# Shaping a minibinder against a bacterial macro domain

The starting design is a 79-residue helical minibinder with no reliably predicted position on its target, a bacterial macro domain-containing protein. All structures here are predictions, and the binding outcomes are computed from them rather than measured.

Target sequence: MSIKIIQGDITSAAVDAIVNAANPTMLGGGGVDGAIHRAAGPQLLEACRKVPVINGVRCPFGEARITTAGKLPAKFVIHTAGPIYSQSAVPAEVLASSYRNALRLALGNGCKSIALPAISCGVYGYPLDEAAKIAVNVCLEGEFKCLDKIFYLFSEEVANVWLRELNRSM

Starting binder sequence: SVFEEVIDLLDRLMDRLDEEYRAAAVFVRDLLRYALRNGDNPRFREYAADQAANHLELLAKEGYISEEEADSLIRRLYQ

Computed backbone of the complex, before any changes:
């Protein structure tokens, strides 16, 4: 079994890589992004500023970037910008790309374990049931079979949606 | 509204900003515009205000605006 659901704070995850629900600037924000930056300390923002700006952004929607993790109990933070649901022309494709690119960066950097949030499900407004299907389906792709994937979901509501989807898909 | 004032400020600064600060300014401006168009989403409005406040602090730290100007706008973002 390589997918687990934990109701908990992702900043406490002792894993090789913690995924941050970032915005395209990678300069911090609210929600999970804010919590990760606060827990990691200023070294995380310093690392984010070193990511090149290309065509006006550090991390386009659906893409991912990797940094060191500062004071977090992980080797890396993998930043991905999921879609703003109502603004995206293809939110399902963009969300799947965010998960897939984050998992690929973890593999490419020798990670064996990865902690994931519910990308785009906060203020970005992605409907929980649809987002859970995408997240679980991407994590079940054979390419990622060797990764231990742990969703850290802060609220009971979100954790229950992910649990239902995981049970349905297994 | 204060969102419109911050949008106007960012537009005035756009050509003077180094690329990394300009990229963030575009993102914040687009968030503020989205929040204005979708006025019945207080969680998103608060998020946009937070992003604007963080960016105004950064711009003041880097010398693009005064700390006094940044503080005044930030206080109003949360009113």
């Amino acid at each position: 079994m390589s997918i687990k659901i934990i109701q908990g704070d992702i900043t406490s995850a002792a894993v090789d890589a913690i995924v941050n629900a970032a915005n395209p600037t990678m300069l911090g924000g609210g929600g999970v992004d804010g919590a990760i930056h606060r827990a990691a300390g200023p070294q995380l923002l310093e690392a984010c500023r070193k990511v090149p700006v290309i065509n006006g952004v550090r991390c386009p929607f659906g893409e991912a970037r990797i940094t060191t993790a500062g004071k977090l109990p992980a080797k890396f933070v993998i930043h991905t910008a999921g879609p703003i649901y109502s603004q995206s022309a293809v939110p399902a494709e963009v969300l799947a790309s965010s998960y897939r690119n984050a998992l690929r960066l973890a593999l490419g950097n020798g990670c064996k374990s990865i902690a994931l949030p519910a990308i785009s499900c906060g203020v970005y407004g992605y409907p929980l049931d649809e987002a859970a299907k995408i997240a679980v389906n991407v994590c079940l792709e054979g390419e990622f079979k060797c990764l231990d994937k742990i969703f850290y979901l802060f609220s009971e509501e979100v954790a229950n949606v992910w649990l239902r989807e995981l049970n349905r898909s297994m | 509204s204060v969102f419109e004032e911050v949008i106007d400020l960012l537009d005035r600064l756009m050509d003077r900003l180094d690329e990394e600060y300009r990229a963030a300014a575009v993102f914040v401006r687009d968030l503020l515009r989205y929040a204005l168009r979708n006025g019945d989403n207080p969680r998103f409005r608060e998020y946009a205000a937070d992003q604007a406040a963080n960016h105004l602090e950064l711009l003041a730290k880097e010398g693009y605006i005064s700390e006094e100007e940044a503080d005044s706008l930030i206080r109003r973002l949360y009113q």

Each trial mutates the binder and is compared with the parent sequence, the best design up to that point.

## Binder helices 2 and 3

Q: If F27Y, Q51D and L58K were the only differences from the parent sequence, would binding remain the same?

A: No, it is predicted to decrease. Neither design has a dependable pose, so contacts cannot explain why.

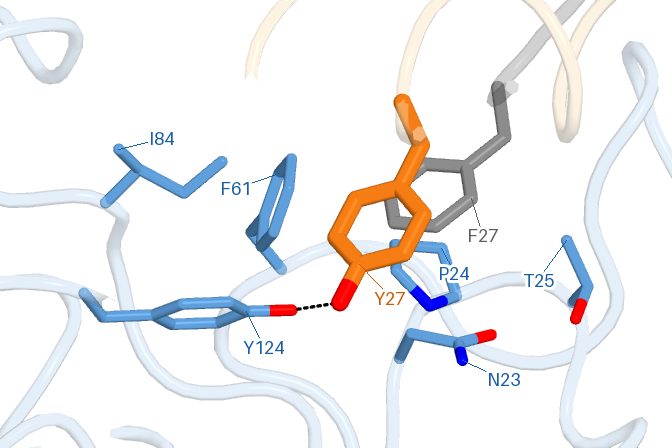
F27Y near target N23, P24 and T25, with the old side chain gray, the new one orange and target residues blue. These views use one predicted model apiece and draw its polar contacts as dashes; the discussion ignores those that don't recur across predictions.

Q: Should F27L and R43W go into the affinity-maturation round?

A: No; they seem to undermine predicted binding. Helix 2 loses an aromatic ring and helix 3 gains one, but the binder's placement remains uncertain, leaving the cause open.

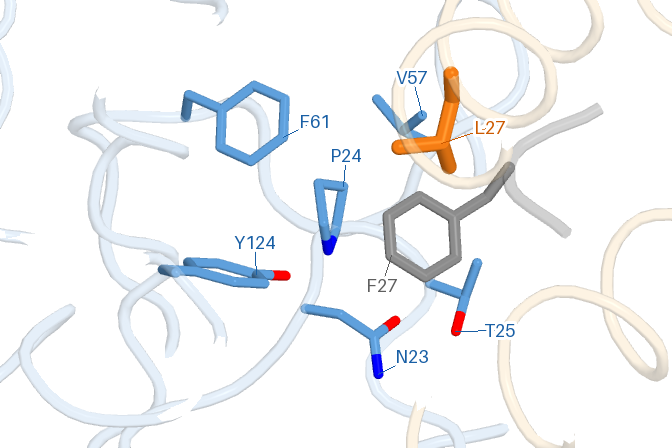
F27L near target N23, P24, T25 and F61.

Q: What's the binding verdict on A23G with E62D?

A: Favorable: stronger predicted binding, and both are carried forward. The binder now takes a defined position. Its G23, on helix 2, grazes target G56, while its D62, on helix 3, forms a salt bridge with target R49. Removing a methyl group may allow a closer approach, but either mutation could be responsible.

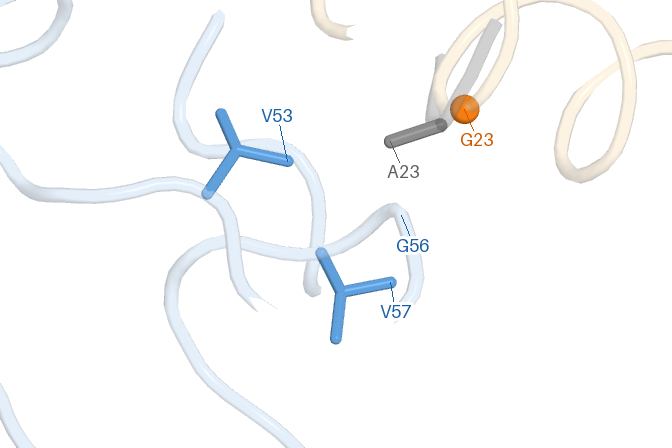
A23G near target V53, G56 and V57.

## The target's arginines and the V123–Y124 loop

Q: Would binding hold steady if only E19N, E20V and Y34R were introduced?

A: No, it is predicted to fall sharply. In the parent sequence, binder E19 rests against target V53, binder E20 pairs with target R49 and R58, and binder Y34 hydrogen-bonds to target S86. These helix 2 mutations leave no reliable pose, plausibly in part because valine cannot form the salt bridges.

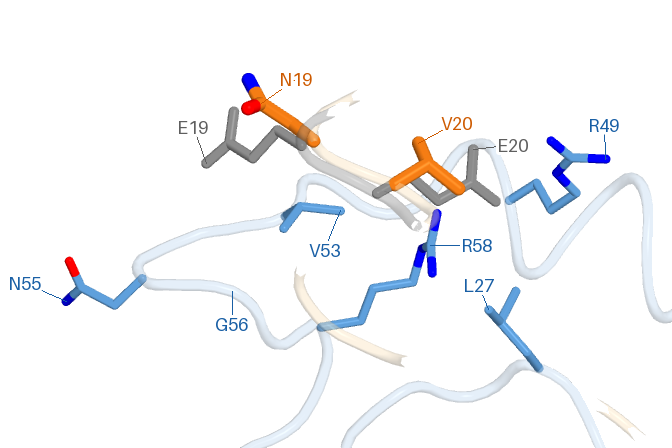
E20V and E19N, laid onto the earlier design's pose, near target R49, V53 and R58.

Q: Do Y47H and N54F belong in the affinity-maturation round?

A: No; modelled binding weakens. On helix 3, Y47 had packed against target V123 and Y124 and hydrogen-bonded to the latter, while binder N54 bonded to the backbone of target L27. Histidine offers less nonpolar surface and phenylalanine cannot make that backbone bond; either might explain why the pose becomes uncertain.

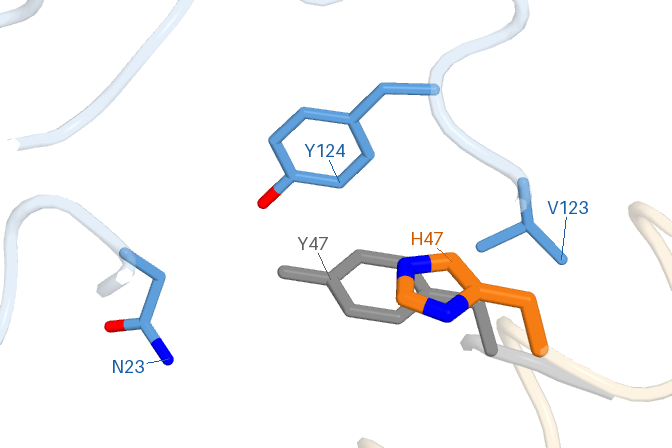
Y47H near target N23, V123 and Y124.

Q: What's the verdict on E20W with L31M?

A: Unfavorable: weaker predicted binding, with no settled pose. Binder L31 only brushed target I84, so the likelier cause is removing the charge that paired binder E20 with the target's arginines.

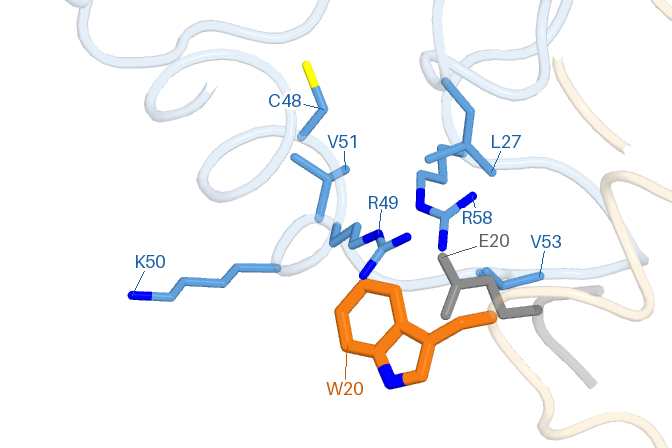
E20W near target R49, V53 and R58.

Q: If E20D and Y47F were the only differences, would binding remain the same?

A: No, it is expected to decrease, and the placement becomes unreliable. Aspartate keeps the charge but may be too short to bridge target R49 and R58. Phenylalanine lacks the hydroxyl for bonding to target Y124. This trial cannot separate the two effects.

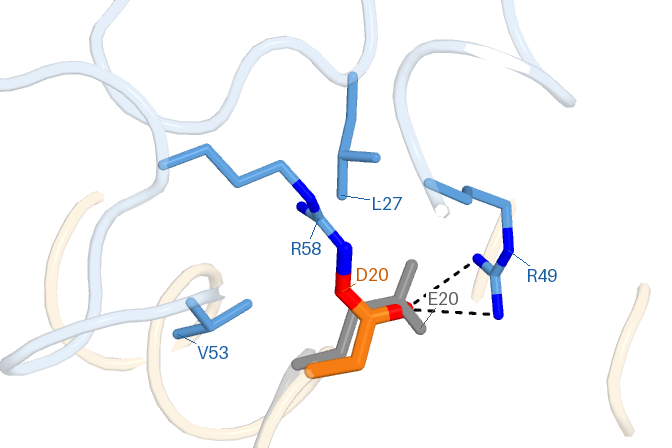
E20D near target L27, R49, V53 and R58.

## Around the target's glycine-rich loop

Q: Should L31S and D50Y go into affinity maturation?

A: No; they appear to reduce computed binding. Binder L31 and D50 made only glancing contact with target I84 and G30, respectively, which does little to explain the loss of a clear pose. Serine might destabilize helix 2, or tyrosine might crowd the target loop.

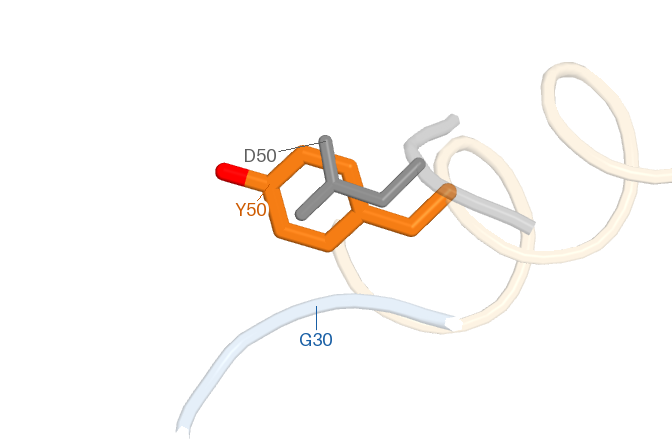
D50Y near target G30.

Q: What's the binding verdict on Y34R, R43E and Q51E?

A: Indifferent: no real change is predicted, so the parent sequence stays. Binder R34 preserves the contacts with target S86 and Q87, and binder E43 leans on target V123. Binder E51 keeps a hydrogen bond to target N23 and adds contacts with G29 and the G30 backbone, but repulsion from nearby target D33 may offset them.

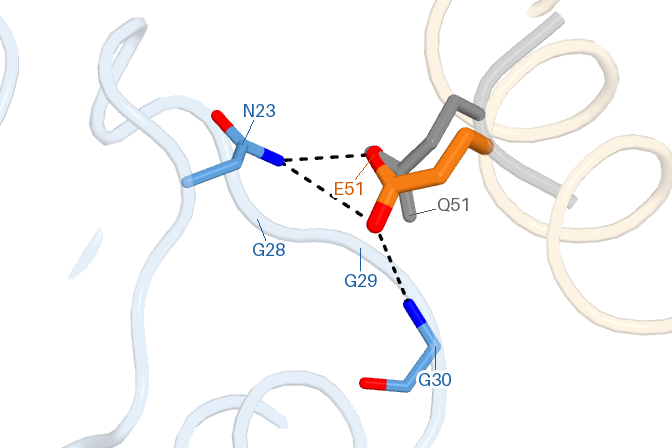
Q51E near target N23, G28, G29 and G30.

Q: With only E20K, F27Y and Q51H changed, would binding stay the same?

A: No, a large drop is predicted, and no dependable pose remains. Lysine puts a positive charge where binder E20 met target R49 and R58, a likely source of repulsion. The other mutations may also disturb binder F27's packing against target N23, P24 and T25, and binder Q51's bond to that N23.

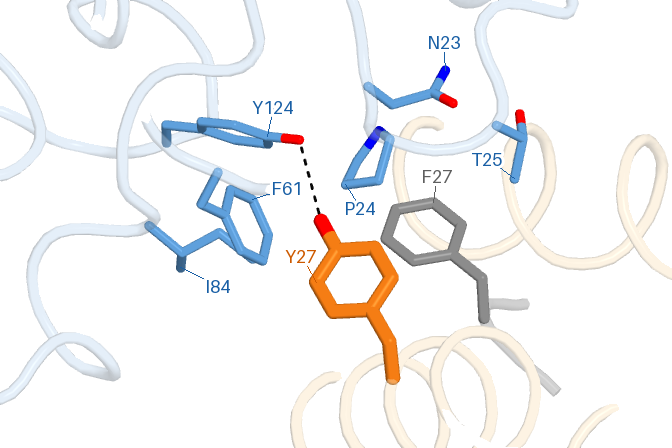
F27Y near target N23, P24, T25 and Y124.

Q: Should Y34R, R43E and N54W enter the affinity-maturation round?

A: Optional; predicted binding seems unaffected, and they are not kept. Binder W54 trades asparagine's bond to the target L27 backbone for one to G29, and lies against target G28 and G29. Binder position 34 loses its bond to target S86, so gains and losses may cancel.

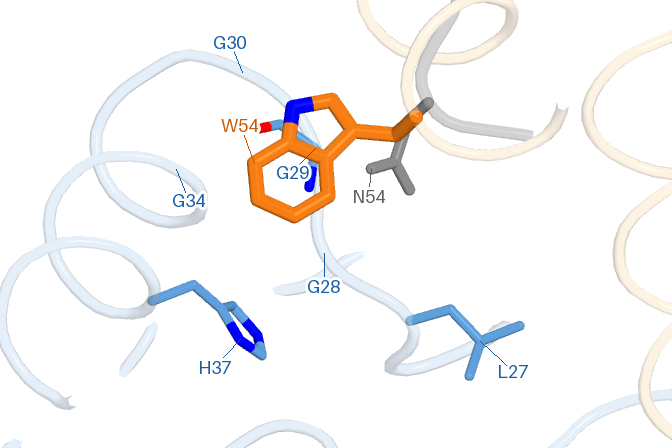
N54W near target L27, G28, G29 and H37.

Q: What's the verdict on D11E, F27W and D50E?

A: Favorable: stronger modelled binding, and all three join the parent sequence. Binder W27 covers target N23, P24 and T25 as phenylalanine did, perhaps more fully with its larger ring system. Binder E50 skims target G30 and G31, and E11, on binder helix 1, makes no lasting target contact. No single mutation can be credited.

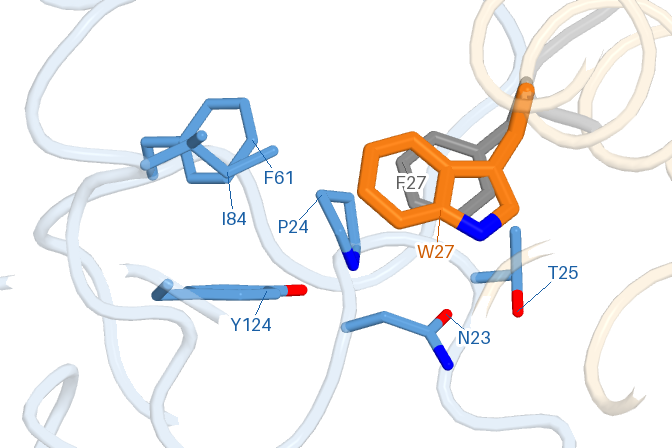
F27W near target N23, P24, T25 and I84.

Q: If Y47H and N54W were the only differences, would binding be unchanged?

A: No, it is predicted to decrease. Binder W54 spreads across target L27, G28, G29, G34 and H37, while binder H47 still meets target V123 and Y124 but loses the hydrogen bond. Histidine is the likelier liability, since both trials containing it fare worse.

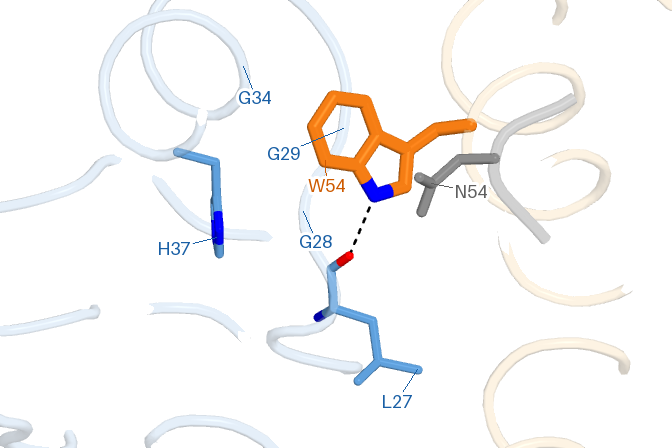
N54W near target L27, G28, G29, G34 and H37.

Q: Should E19F, W27M and Y47L go into the affinity-maturation round?

A: No; they seem to undermine predicted binding severely, and the pose becomes uncertain. The binder gives up the rings that lay against target P24 and Y124, which methionine and leucine may replace poorly. Changing binder E19, beside target V53, could also contribute.

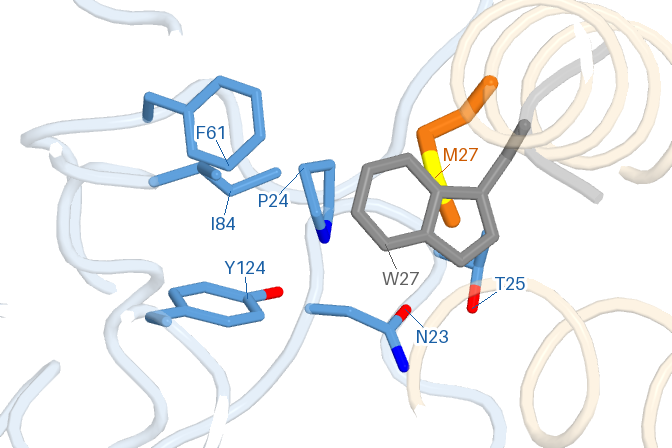
W27M near target N23, P24, T25 and F61.

Q: What's the binding verdict on Q51E alone?

A: Favorable: stronger predicted binding, and it is carried forward. Binder E51 retains the bond to target N23, packs against G29 and hydrogen-bonds to the G30 backbone. Binder E50 and W54's precursor, N54, also settle against target G30 and G29, respectively. Glycine-rich loops expose backbone NH groups, which probably suit a carboxylate. The earlier neutral result came with other mutations and a different parent sequence.

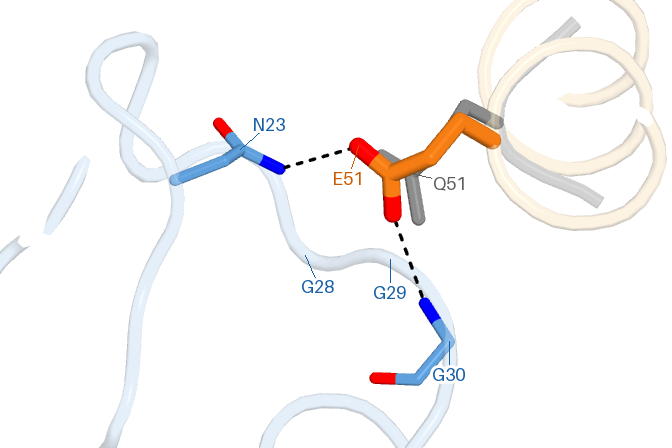
Q51E beside target N23 and G28 through G30.

Q: Would binding remain the same with just Y21M and N54W?

A: No, it is predicted to increase, and both are kept. Binder W54 holds the bond to the target L27 backbone and reaches across G28 and G29 to G34 and H37. Binder M21 lightly touches target L27 and R49. Binder E19 gains a bond to the target N55 backbone, while binder A24 eases off target T25. Tryptophan's flat face may suit the glycines, but its mixed results suggest that context matters.

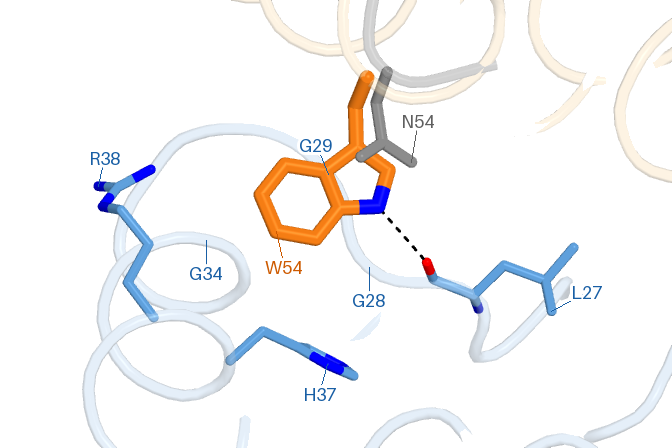
N54W near target G28, G29, G34, H37 and R38.

## The surface around target T25 and Y124

Q: Do A24Y, W27T and Y47W belong in affinity maturation?

A: No; computed binding is far weaker, with no reliable placement. Threonine probably cannot cover target N23, P24, T25 and I84 as binder W27 did. The larger rings at binder positions 24 and 47 may also crowd target T25 and Y124, respectively.

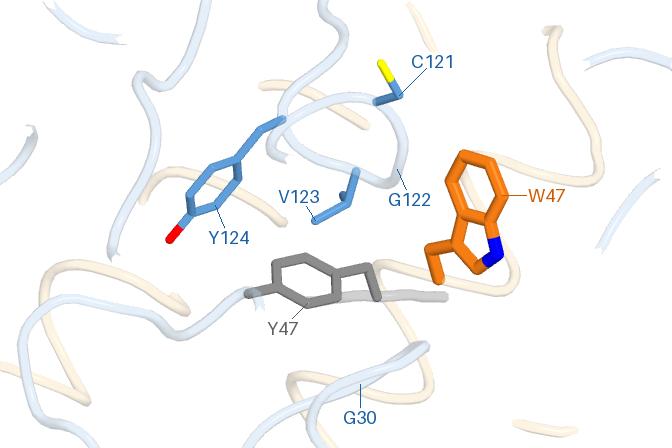
Y47W near target G30, G122, V123 and Y124.

Q: What's the binding verdict on Y34R, Y47F and E51S?

A: Favorable: stronger predicted binding, and all three are adopted. Binder F47 loses the hydrogen bond to target Y124 but now packs against G30 and G31 as well as V123 and Y124. Binder S51 gives up the bond to target N23, keeps the one to the G30 backbone, and removes a negative charge near target D33.

Binder R34 loses the bond to target S86, and binder W54 its bond to target L27. Meanwhile, binder A24 returns to target T25, and binder W27 reaches target F61 and Y124. Closer packing and less repulsion may outweigh the lost bonds. The result also suggests that E20D was the liability in its earlier pairing with Y47F.

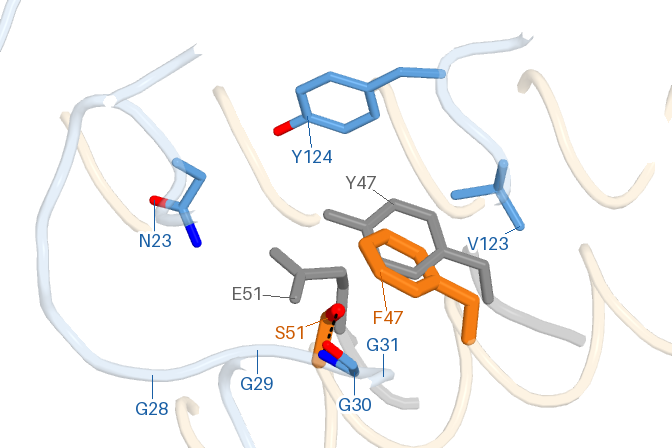
Y47F and E51S near target G29, G30, G31, V123 and Y124.

## The whole interface

The best design carries D11E, Y21M, A23G, F27W, Y34R, Y47F, D50E, Q51S, N54W and E62D. It is predicted to bind far better than the starting design, with a confidently modelled interface.

Final binder sequence: SVFEEVIDLLERLMDRLDEEMRGAAVWVRDLLRRALRNGDNPRFREFAAESAAWHLELLAKDGYISEEEADSLIRRLYQ

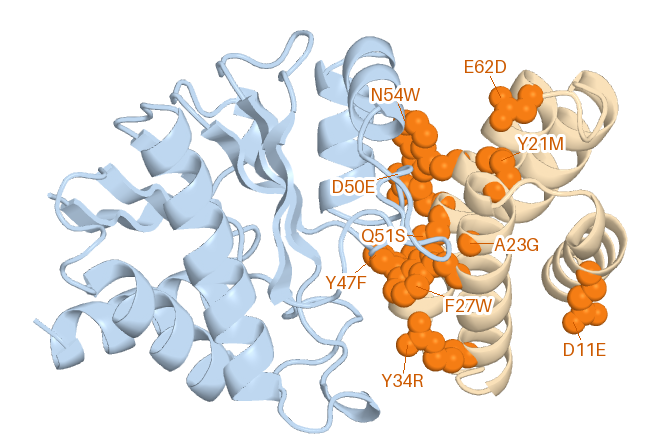
The final complex, with the target pale blue, the binder pale orange and side chains that differ from the start as orange spheres.

The predictions favor acidic binder residues facing the target's arginines: E20 against R49 and R58, D62 against R49, and E50 against R38. They also favor aromatic binder residues over the target's loops: W27 on N23 through T25, F44 and F47 at V123, and, in the right context, W54 across G28 and G29.

Binder position 51 is best served by a side chain that bonds to the target G30 backbone, as serine and glutamate do. Around this core, binder E19 bonds to the backbone of target N55 and G56, binder L58 rests on target L27, L45 and R49, and binder positions 23 and 24 stay small.

The predictions disfavor replacing binder E20, even with aspartate. They also weigh against tyrosine, leucine, methionine or threonine at binder position 27, and histidine, leucine or tryptophan at 47. Each of these came alongside other mutations, so the cautions are inferences.